Target, a Pseudomonas large polyvalent protein associated domain-containing protein (possibly one domain of it): MKTKKIKSIINNVEKYVTFKYDSTHIKLKFSEADNFTKVYTAEDIYQCLAKVRADFPHIKFLCKGAKINVRPSSMASQMSGGMVAYELTLGKRATREDLVNIFDFEEHNLTSDPNEQYNFYKKWITSIGADRTETADPKDSND

Starting design, a 75-residue minibinder: REEEEEKKIELRIEIEFFQDWFLEFMEEEENLSPKAIKRAFRPFDRFFEKMFEKYGSEEFEEPFRRFFKIFFRRR

A model of the two together, with the target as the first chain:
Amino acid sequence: MKTKKIKSIINNVEKYVTFKYDSTHIKLKFSEADNFTKVYTAEDIYQCLAKVRADFPHIKFLCKGAKINVRPSSMASQMSGGMVAYELTLGKRATREDLVNIFDFEEHNLTSDPNEQYNFYKKWITSIGADRTETADPKDSND
Amino acid sequence: REEEEEKKIELRIEIEFFQDWFLEFMEEEENLSPKAIKRAFRPFDRFFEKMFEKYGSEEFEEPFRRFFKIFFRRR
């Protein structure tokens, strides 16, 4: 397993917490101090992190994976185990340049609720779909 | 209704992500032999399973068949 230390906020105090993870077999465990949690499993490490965040709502994890606008595509999930994800901007297509590591430091636009991340993703899809209505050429598709 | 249109947009976006990752992965692979191609697709198996489960085979398969025809004709 690999080890990653993340800055967090607990009771308004900055503290480092520890993750141990396996991005191939999709295993994550978390330690606030000396004792590690159970092993979390999911479809990817991004979702494992979401489960940790749900189980420890008193901890603010200062990482990209907790950002409201960060989510892996299905391909990022499969190819990286969810270790990299897209940082999404409304109205803008995402490219490989928008990939961030979910454990990288972040202090802005964080959410403790994974449903807010999913809701932002749905808004983003709609914002891109509006742009695509102008790019469709019916003449090309009907030949 | 709006949900169905949203799903169609989502599917097209997922296909664009697949194409980007696939092209990058294949650029790292210099040899496009039949065996190398089989190995290259193995990491994508779960992606295809999820796409078939969520969107059905008909709408999902056409864009990929067209992409693969063009890609393998060039190489």
């Amino acid at each position: 397993m690999k080890t990653k230390k993340i800055k967090s906020i607990i009771n308004n105090v900055e503290k480092y917490v520890t993750f141990k993870y396996d991005s191939t077999h999709i295993k994550l465990k978390f330690s606030e101090a000396d004792n590690f949690t159970k092993v979390y499993t999911a479809e990817d490490i991004y979702q494992c992190l979401a489960k940790v965040r749900a189980d420890f709502p008193h901890i603010k994890f200062l990482c990209k994976g907790a950002k409201i606008n960060v989510r892996p595509s299905s391909m990022a999930s499969q190819m990286s185990g969810g270790m990299v994800a897209y940082e999404l901007t409304l109205g803008k297509r995402a490219t490989r340049e928008d990939l961030v590591n979910i454990f990288d430091f972040e202090e802005h636009n964080l959410t403790s609720d994974p449903n807010e991340q999913y809701n932002f993703y749905k808004k983003w899809i709609t914002s891109i779909g509006a742009d695509r209505t102008e790019t469709a050429d019916p003449k090309d598709s009907n030949d | 209704r709006e949900e169905e249109e949203e799903k169609k947009i989502e599917l097209r976006i997922e296909i664009e992500f697949f194409q980007d990752w696939f092209l990058e992965f294949m650029e790292e692979e210099e040899n496009l032999s039949p065996k190398a191609i089989k190995r290259a697709f193995r990491p994508f198996d779960r992606f295809f399973e999820k796409m078939f489960e969520k969107y059905g085979s008909e709408e999902f398969e056409e864009p990929f068949r067209r992409f693969f025809k063009i890609f393998f004709r060039r190489r």

The site on the target includes a methionine-rich stretch from S73 to M79, strand residues V84, Y86 and L99, the arginines R93 and R96, and a helical face from Y121 to G129. The binder lays its first helix across this surface, while its second helix meets target S74, M75, Q78, M79 and E43. All structures here are computed, and every effect on binding is inferred from those models rather than measured. Each mutant is made from the running best, initially the starting design, and compared with it.

F18Y is predicted to bind much worse. Binder F18, on the first helix, rests against target M75, whereas with tyrosine the model finds no reliable placement for the binder. The only addition is a hydroxyl, which may be hard to accommodate beside a nonpolar methionine.

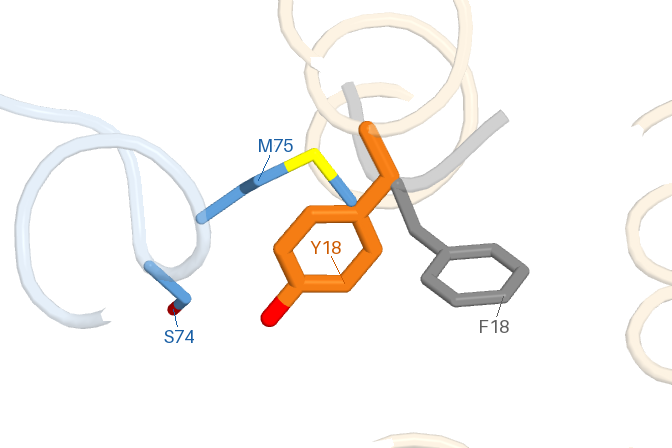
F18Y near target S74 and M75, with the old side chain in gray, the new one in orange and target residues in blue. In every panel, a dashed line is a polar contact in that particular model; some don't hold up in repeat predictions, and the text doesn't count them.

E6K makes the design far less likely to bind, by the model. Binder E6, early in the first helix, forms a salt bridge with target K122, and the lysine mutant has no dependable docking position. Placing one positive charge opposite another plausibly turns attraction into repulsion.

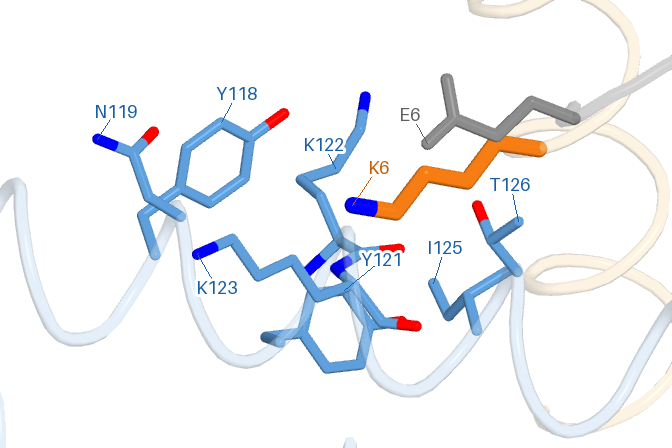
E6K, laid onto the earlier design's pose, near target Y121, K122, K123 and I125.

F67Y is predicted to bind better and becomes the running best. Position 67 is on the binder's third helix, and neither ring keeps a steady contact with the target. Elsewhere, binder P43 gains a contact with target Q78. The effect may be indirect, through how the helices sit together, but the contacts do not establish this.

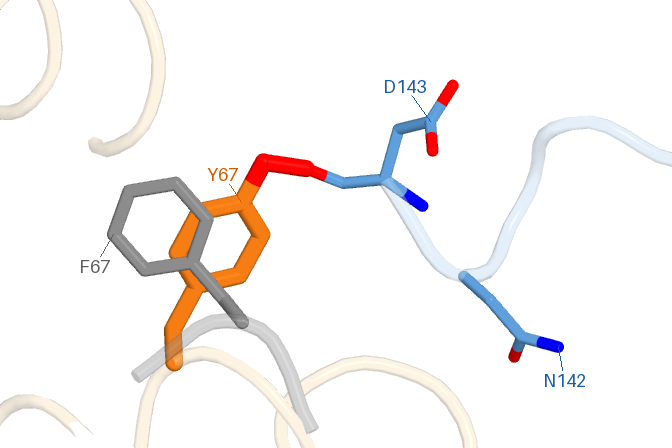
F67Y, with the old binder laid onto the new pose, and target N142 and D143.

With E10Q, predicted binding is much worse. Binder E10, on the first helix, hydrogen-bonds to target Y121 and lies against both Y121 and I125. Glutamine leaves the model unsure where the binder sits. It has nearly the same shape but no charge, which suggests that the carboxylate matters, perhaps as a stronger acceptor for the tyrosine hydroxyl.

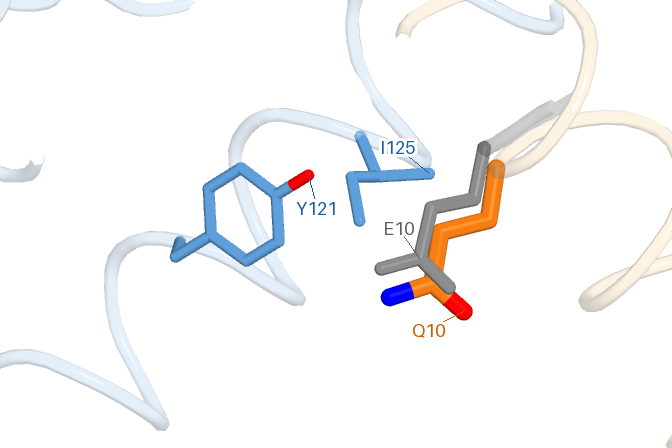
E10Q beside target Y121 and I125.

E10L is also far less likely to bind, by the model, and again no convincing complex emerges. Leucine could in principle cover target Y121 and I125, but it cannot make the glutamate's hydrogen bond. Nonpolar contact alone appears insufficient here.

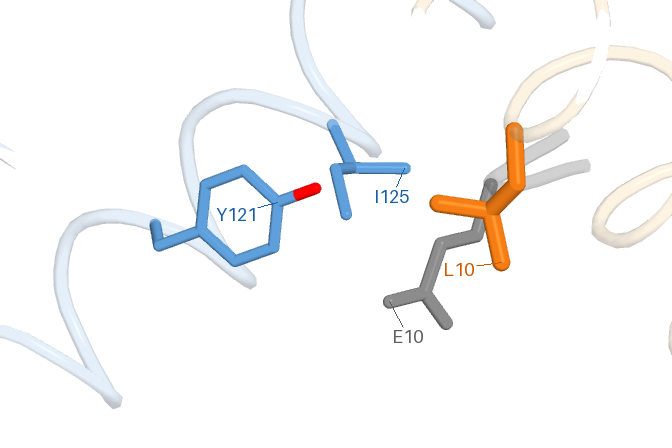
E10L beside target Y121 and I125.

P43A is predicted to bind much better and is carried forward. On the binder's second helix, alanine touches target Q78 and M79 just as proline does, and binder A40 now reaches M79 too. Proline lacks a backbone amide hydrogen and tends to distort helices, so alanine probably lets this segment settle more regularly against the target.

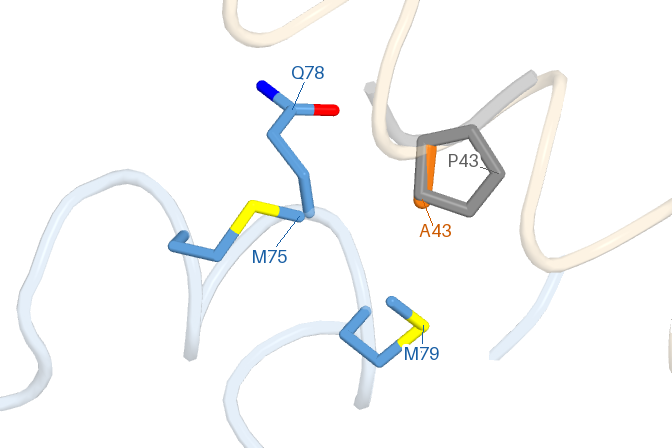
P43A with target M75, Q78 and M79.

E6F+F17L+E61D is more likely to bind, by the model, and takes over as the running best. Binder F6 trades the salt bridge to target K122 for nonpolar contact with K122 and I125; a ring can lie along the hydrocarbon part of a lysine without repelling its charge. Binder L17, midway along the first helix, keeps the phenylalanine's contacts with target S73, Y86 and A94 but loses W124. Loop position 61 has no lasting target contact with either acid. No single substitution can be credited, although the salt bridge at position 6 is evidently dispensable in this combination.

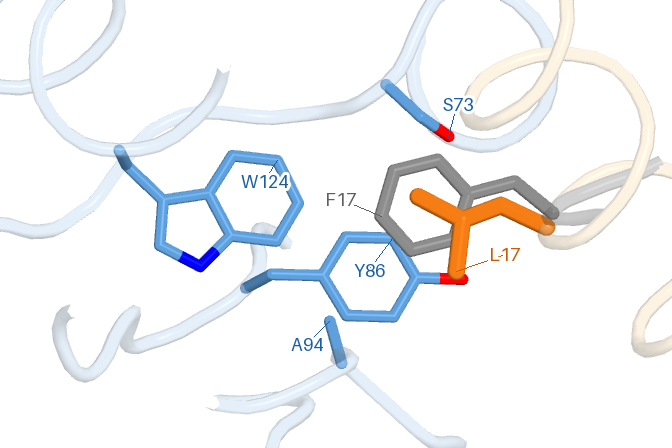
F17L with target S73, Y86, A94 and W124.

The model expects I9T+E24M+P63L to bind far worse. On the first helix, T9 retains the isoleucine's contacts with target I125 and G129, while M24 still touches target R96 but loses the glutamate's salt bridge to it. Position 63, on the third helix, makes no steady contact before or after. The binder shifts: its D20 and E27 pair with R96, its A40 leaves target M79, and its A43 leaves both Q78 and M79. The lost charge is a plausible cause, but this mutant alone cannot separate the three substitutions.

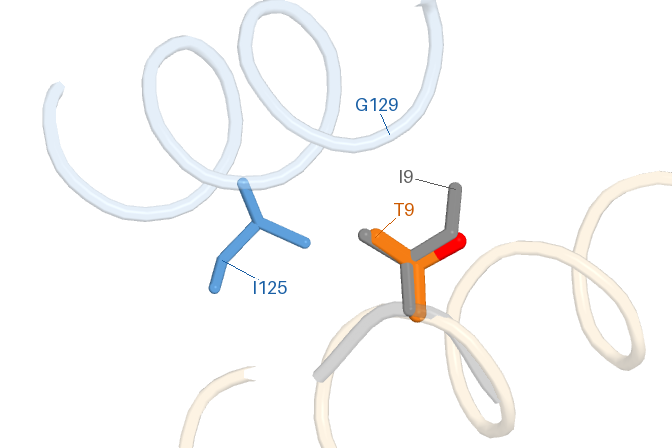
I9T beside target I125 and G129.

E24M by itself is predicted to bind much worse, so it is enough to produce a large loss. Methionine again touches target R96 without a salt bridge, and the binder again moves, with its D20 and E27 pairing with that arginine. Binder F68 picks up target M75, but the binder's W21, A40 and A43 lose target V84, M79 and Q78, respectively. E24 seems to hold the helix in register, a job the neighboring acids cannot simply take over.

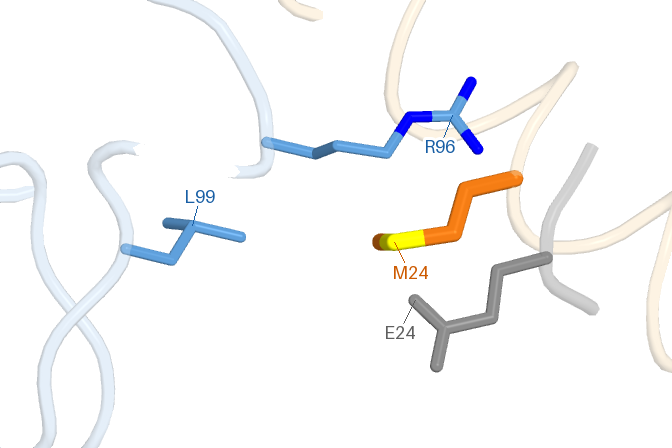
E24M with target R96 and L99.

For E16K+L17Q+W21I, the model makes binding far less likely. All three sit on the first helix. Binder E16 forms a salt bridge with target R93, which the like-charged K16 only grazes. Q17 keeps target S73 and Y86 but loses A94. Binder W21 spans target M75, A76, M79, V84 and L99 and hydrogen-bonds to Y86, whereas isoleucine reaches only M75 and A76. Giving up the large indole looks costly, though its share is not isolated.

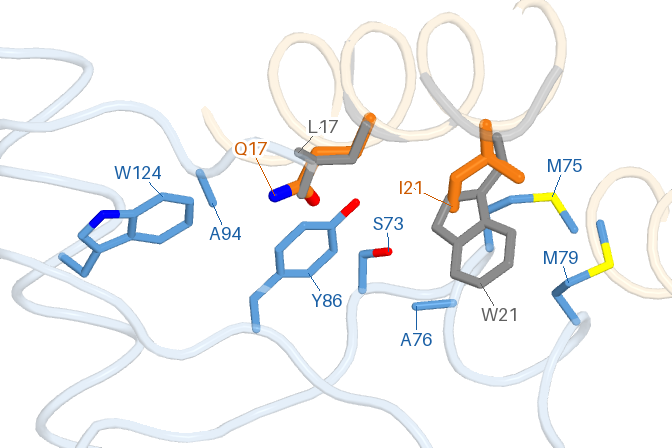
W21I and L17Q among target S73, M75, A76, M79, Y86, A94 and W124.

E10D+E14F+E27D is predicted to bind much worse, and the model cannot place it with any certainty. In the running best's first helix, E10 hydrogen-bonds to target Y121, E14 hydrogen-bonds to both the side chain and backbone of target S74, and E27 only brushes target R96. Aspartate may be too short at position 10, and phenylalanine cannot reproduce the bonds at 14. Either could account for the loss, and a part for E27D is not excluded.

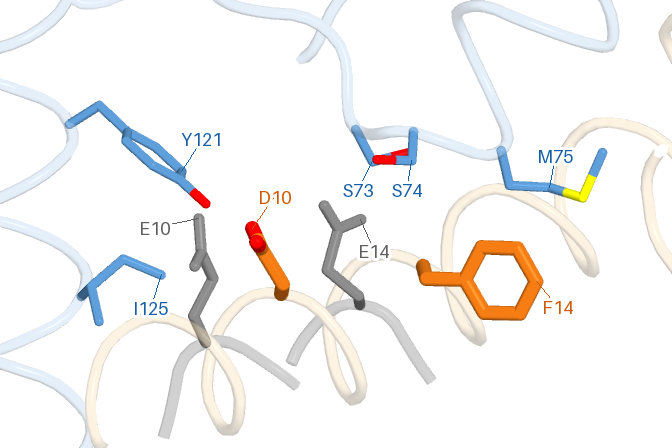
E14F and E10D, laid onto the earlier design's pose, with target S73, S74, M75, Y121 and I125.

E16D+E27L+A40Y leaves the design much less likely to bind, by the model. Binder D16 preserves the salt bridge with target R93, L27 drops a marginal contact with target R96, and Y40 touches target M79 as alanine does. Elsewhere, binder W21 loses target V84 and binder F44 loses M79. The bulky tyrosine on the second helix might disturb the fit around M79, but its effect is not separated from the others.

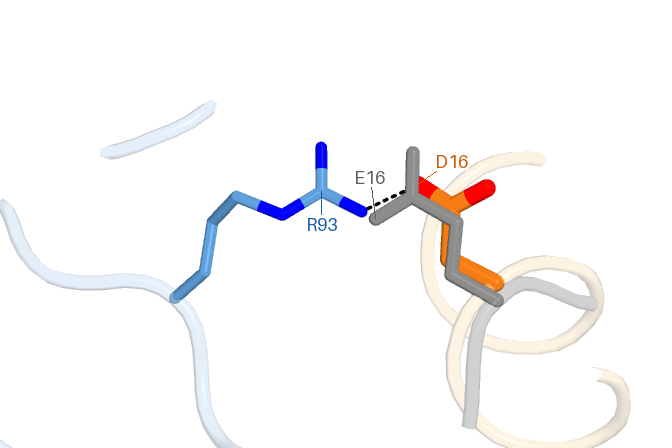
E16D beside target R93.

Predicted binding is far worse for R12Q+E16M+F18L, all on the first helix. Binder position 12 stays peripheral, going from faint contact with target I128 and G129 to faint contact with R132. M16 gives up the salt bridge with target R93 and merely skims R93 and R132. L18 still meets target M75, though without an aromatic ring. The missing charge pair or the smaller side chain at 18 could each contribute.

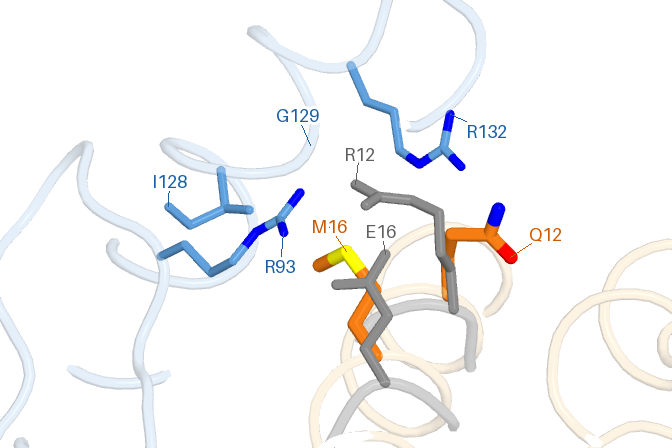
R12Q and E16M with target R93, I128, G129 and R132.

R46Y is predicted to bind much worse. On the binder's second helix, both arginine and tyrosine lie against target Q78, so the contacts do not explain the drop.

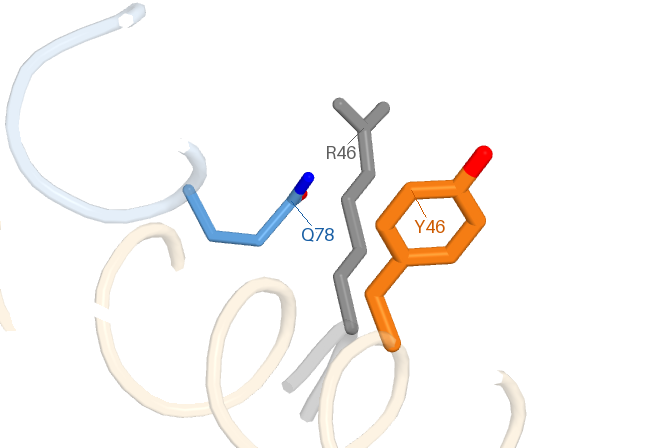
R46Y beside target Q78.

R46F is likewise far less likely to bind, by the model, despite also keeping the contact with target Q78. Since the ring fares poorly with or without a hydroxyl, binder position 46 may depend on arginine's charge or flexibility.

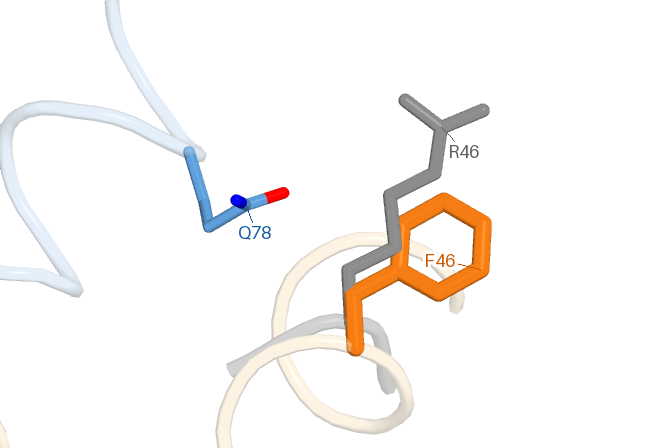
R46F beside target Q78.

The model has F48I binding much worse. Neither residue at this second-helix position steadily touches the target, yet binder F44 loses its contact with target M79. F48 may support the interface from within the binder, where a smaller, branched side chain could change how the helix sits.

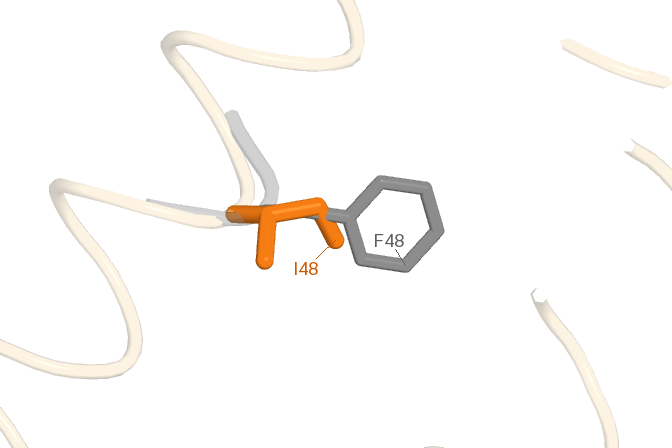
F48I, with no target residue close enough to be drawn.

R66I is predicted to bind about equally well, and the running best stays. Neither arginine nor isoleucine at this third-helix position holds a target contact, which fits the lack of effect.

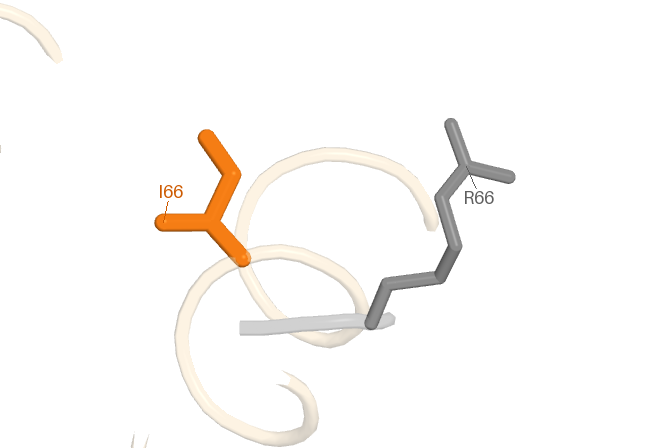
R66I, with the old binder laid onto the new pose and no target residue close enough to be drawn.

I9T alone is about as likely to bind, by the model, and is not carried forward. Binder T9 keeps target I125 and loses G129. Threonine is branched like isoleucine and apparently supplies enough contact here. This further points to E24M as a cause of the loss in I9T+E24M+P63L, though P63L remains untested alone.

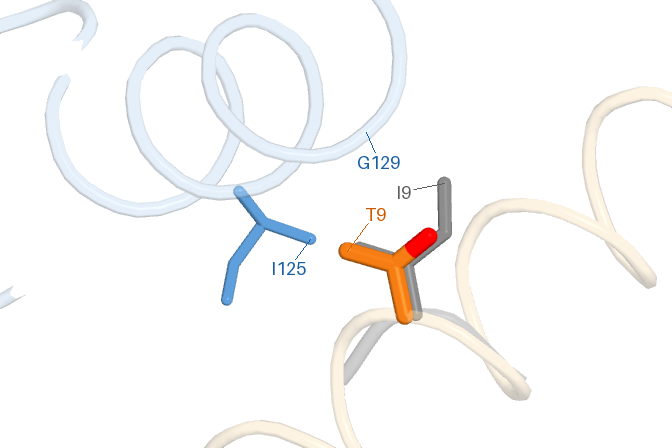
I9T as a single substitution, beside target I125 and G129.

The best design overall carries E6F+F17L+P43A+E61D+F67Y. It is predicted to bind much better than the starting design, and its interface is modelled with confidence.

Final sequence: REEEEFKKIELRIEIELFQDWFLEFMEEEENLSPKAIKRAFRAFDRFFEKMFEKYGSEEFDEPFRRYFKIFFRRR

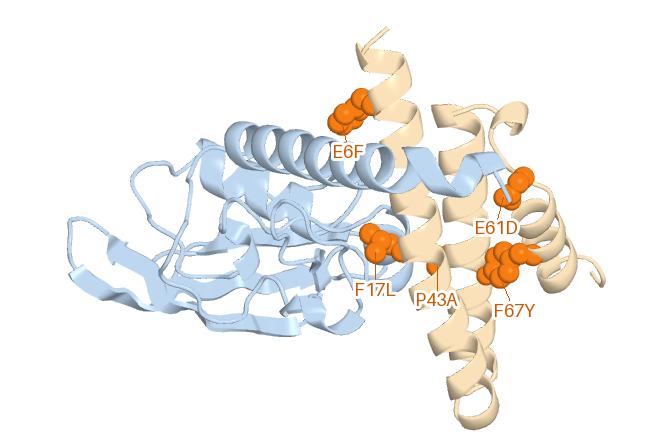
The final complex, with the target in pale blue, the binder in pale orange and side chains that differ from the start as orange spheres.

For this target, the predictions favor a nonpolar center bordered by well-placed acids. Binder W21 fills the patch formed by target M75, A76, M79, V84 and L99, while F18, F44 and F47 surround M75 and L17 meets Y86. Binder F6, I9 and I13 cover the target helix around I125. Among the acids, the clearest preferences are glutamate at binder position 10, facing target Y121, and at 24, facing R96. Binder E14 against target S74 and E16 against R93 also look worth keeping, though they are changed only in combinations. D20 with target R93 and K50 with target E43 add salt bridges that are not tested.

On the binder's second helix, the predictions favor alanine over proline at 43, with R46 and F48 retained, and on the third they favor tyrosine at 67. Threonine at 9 and isoleucine at 66 are tolerated. They disfavor lysine at 6, tyrosine at 18, neutral replacements for E10 or E24, aromatic rings at 46 and isoleucine at 48, and, less certainly, a smaller residue at 21 or a bulky one at 40.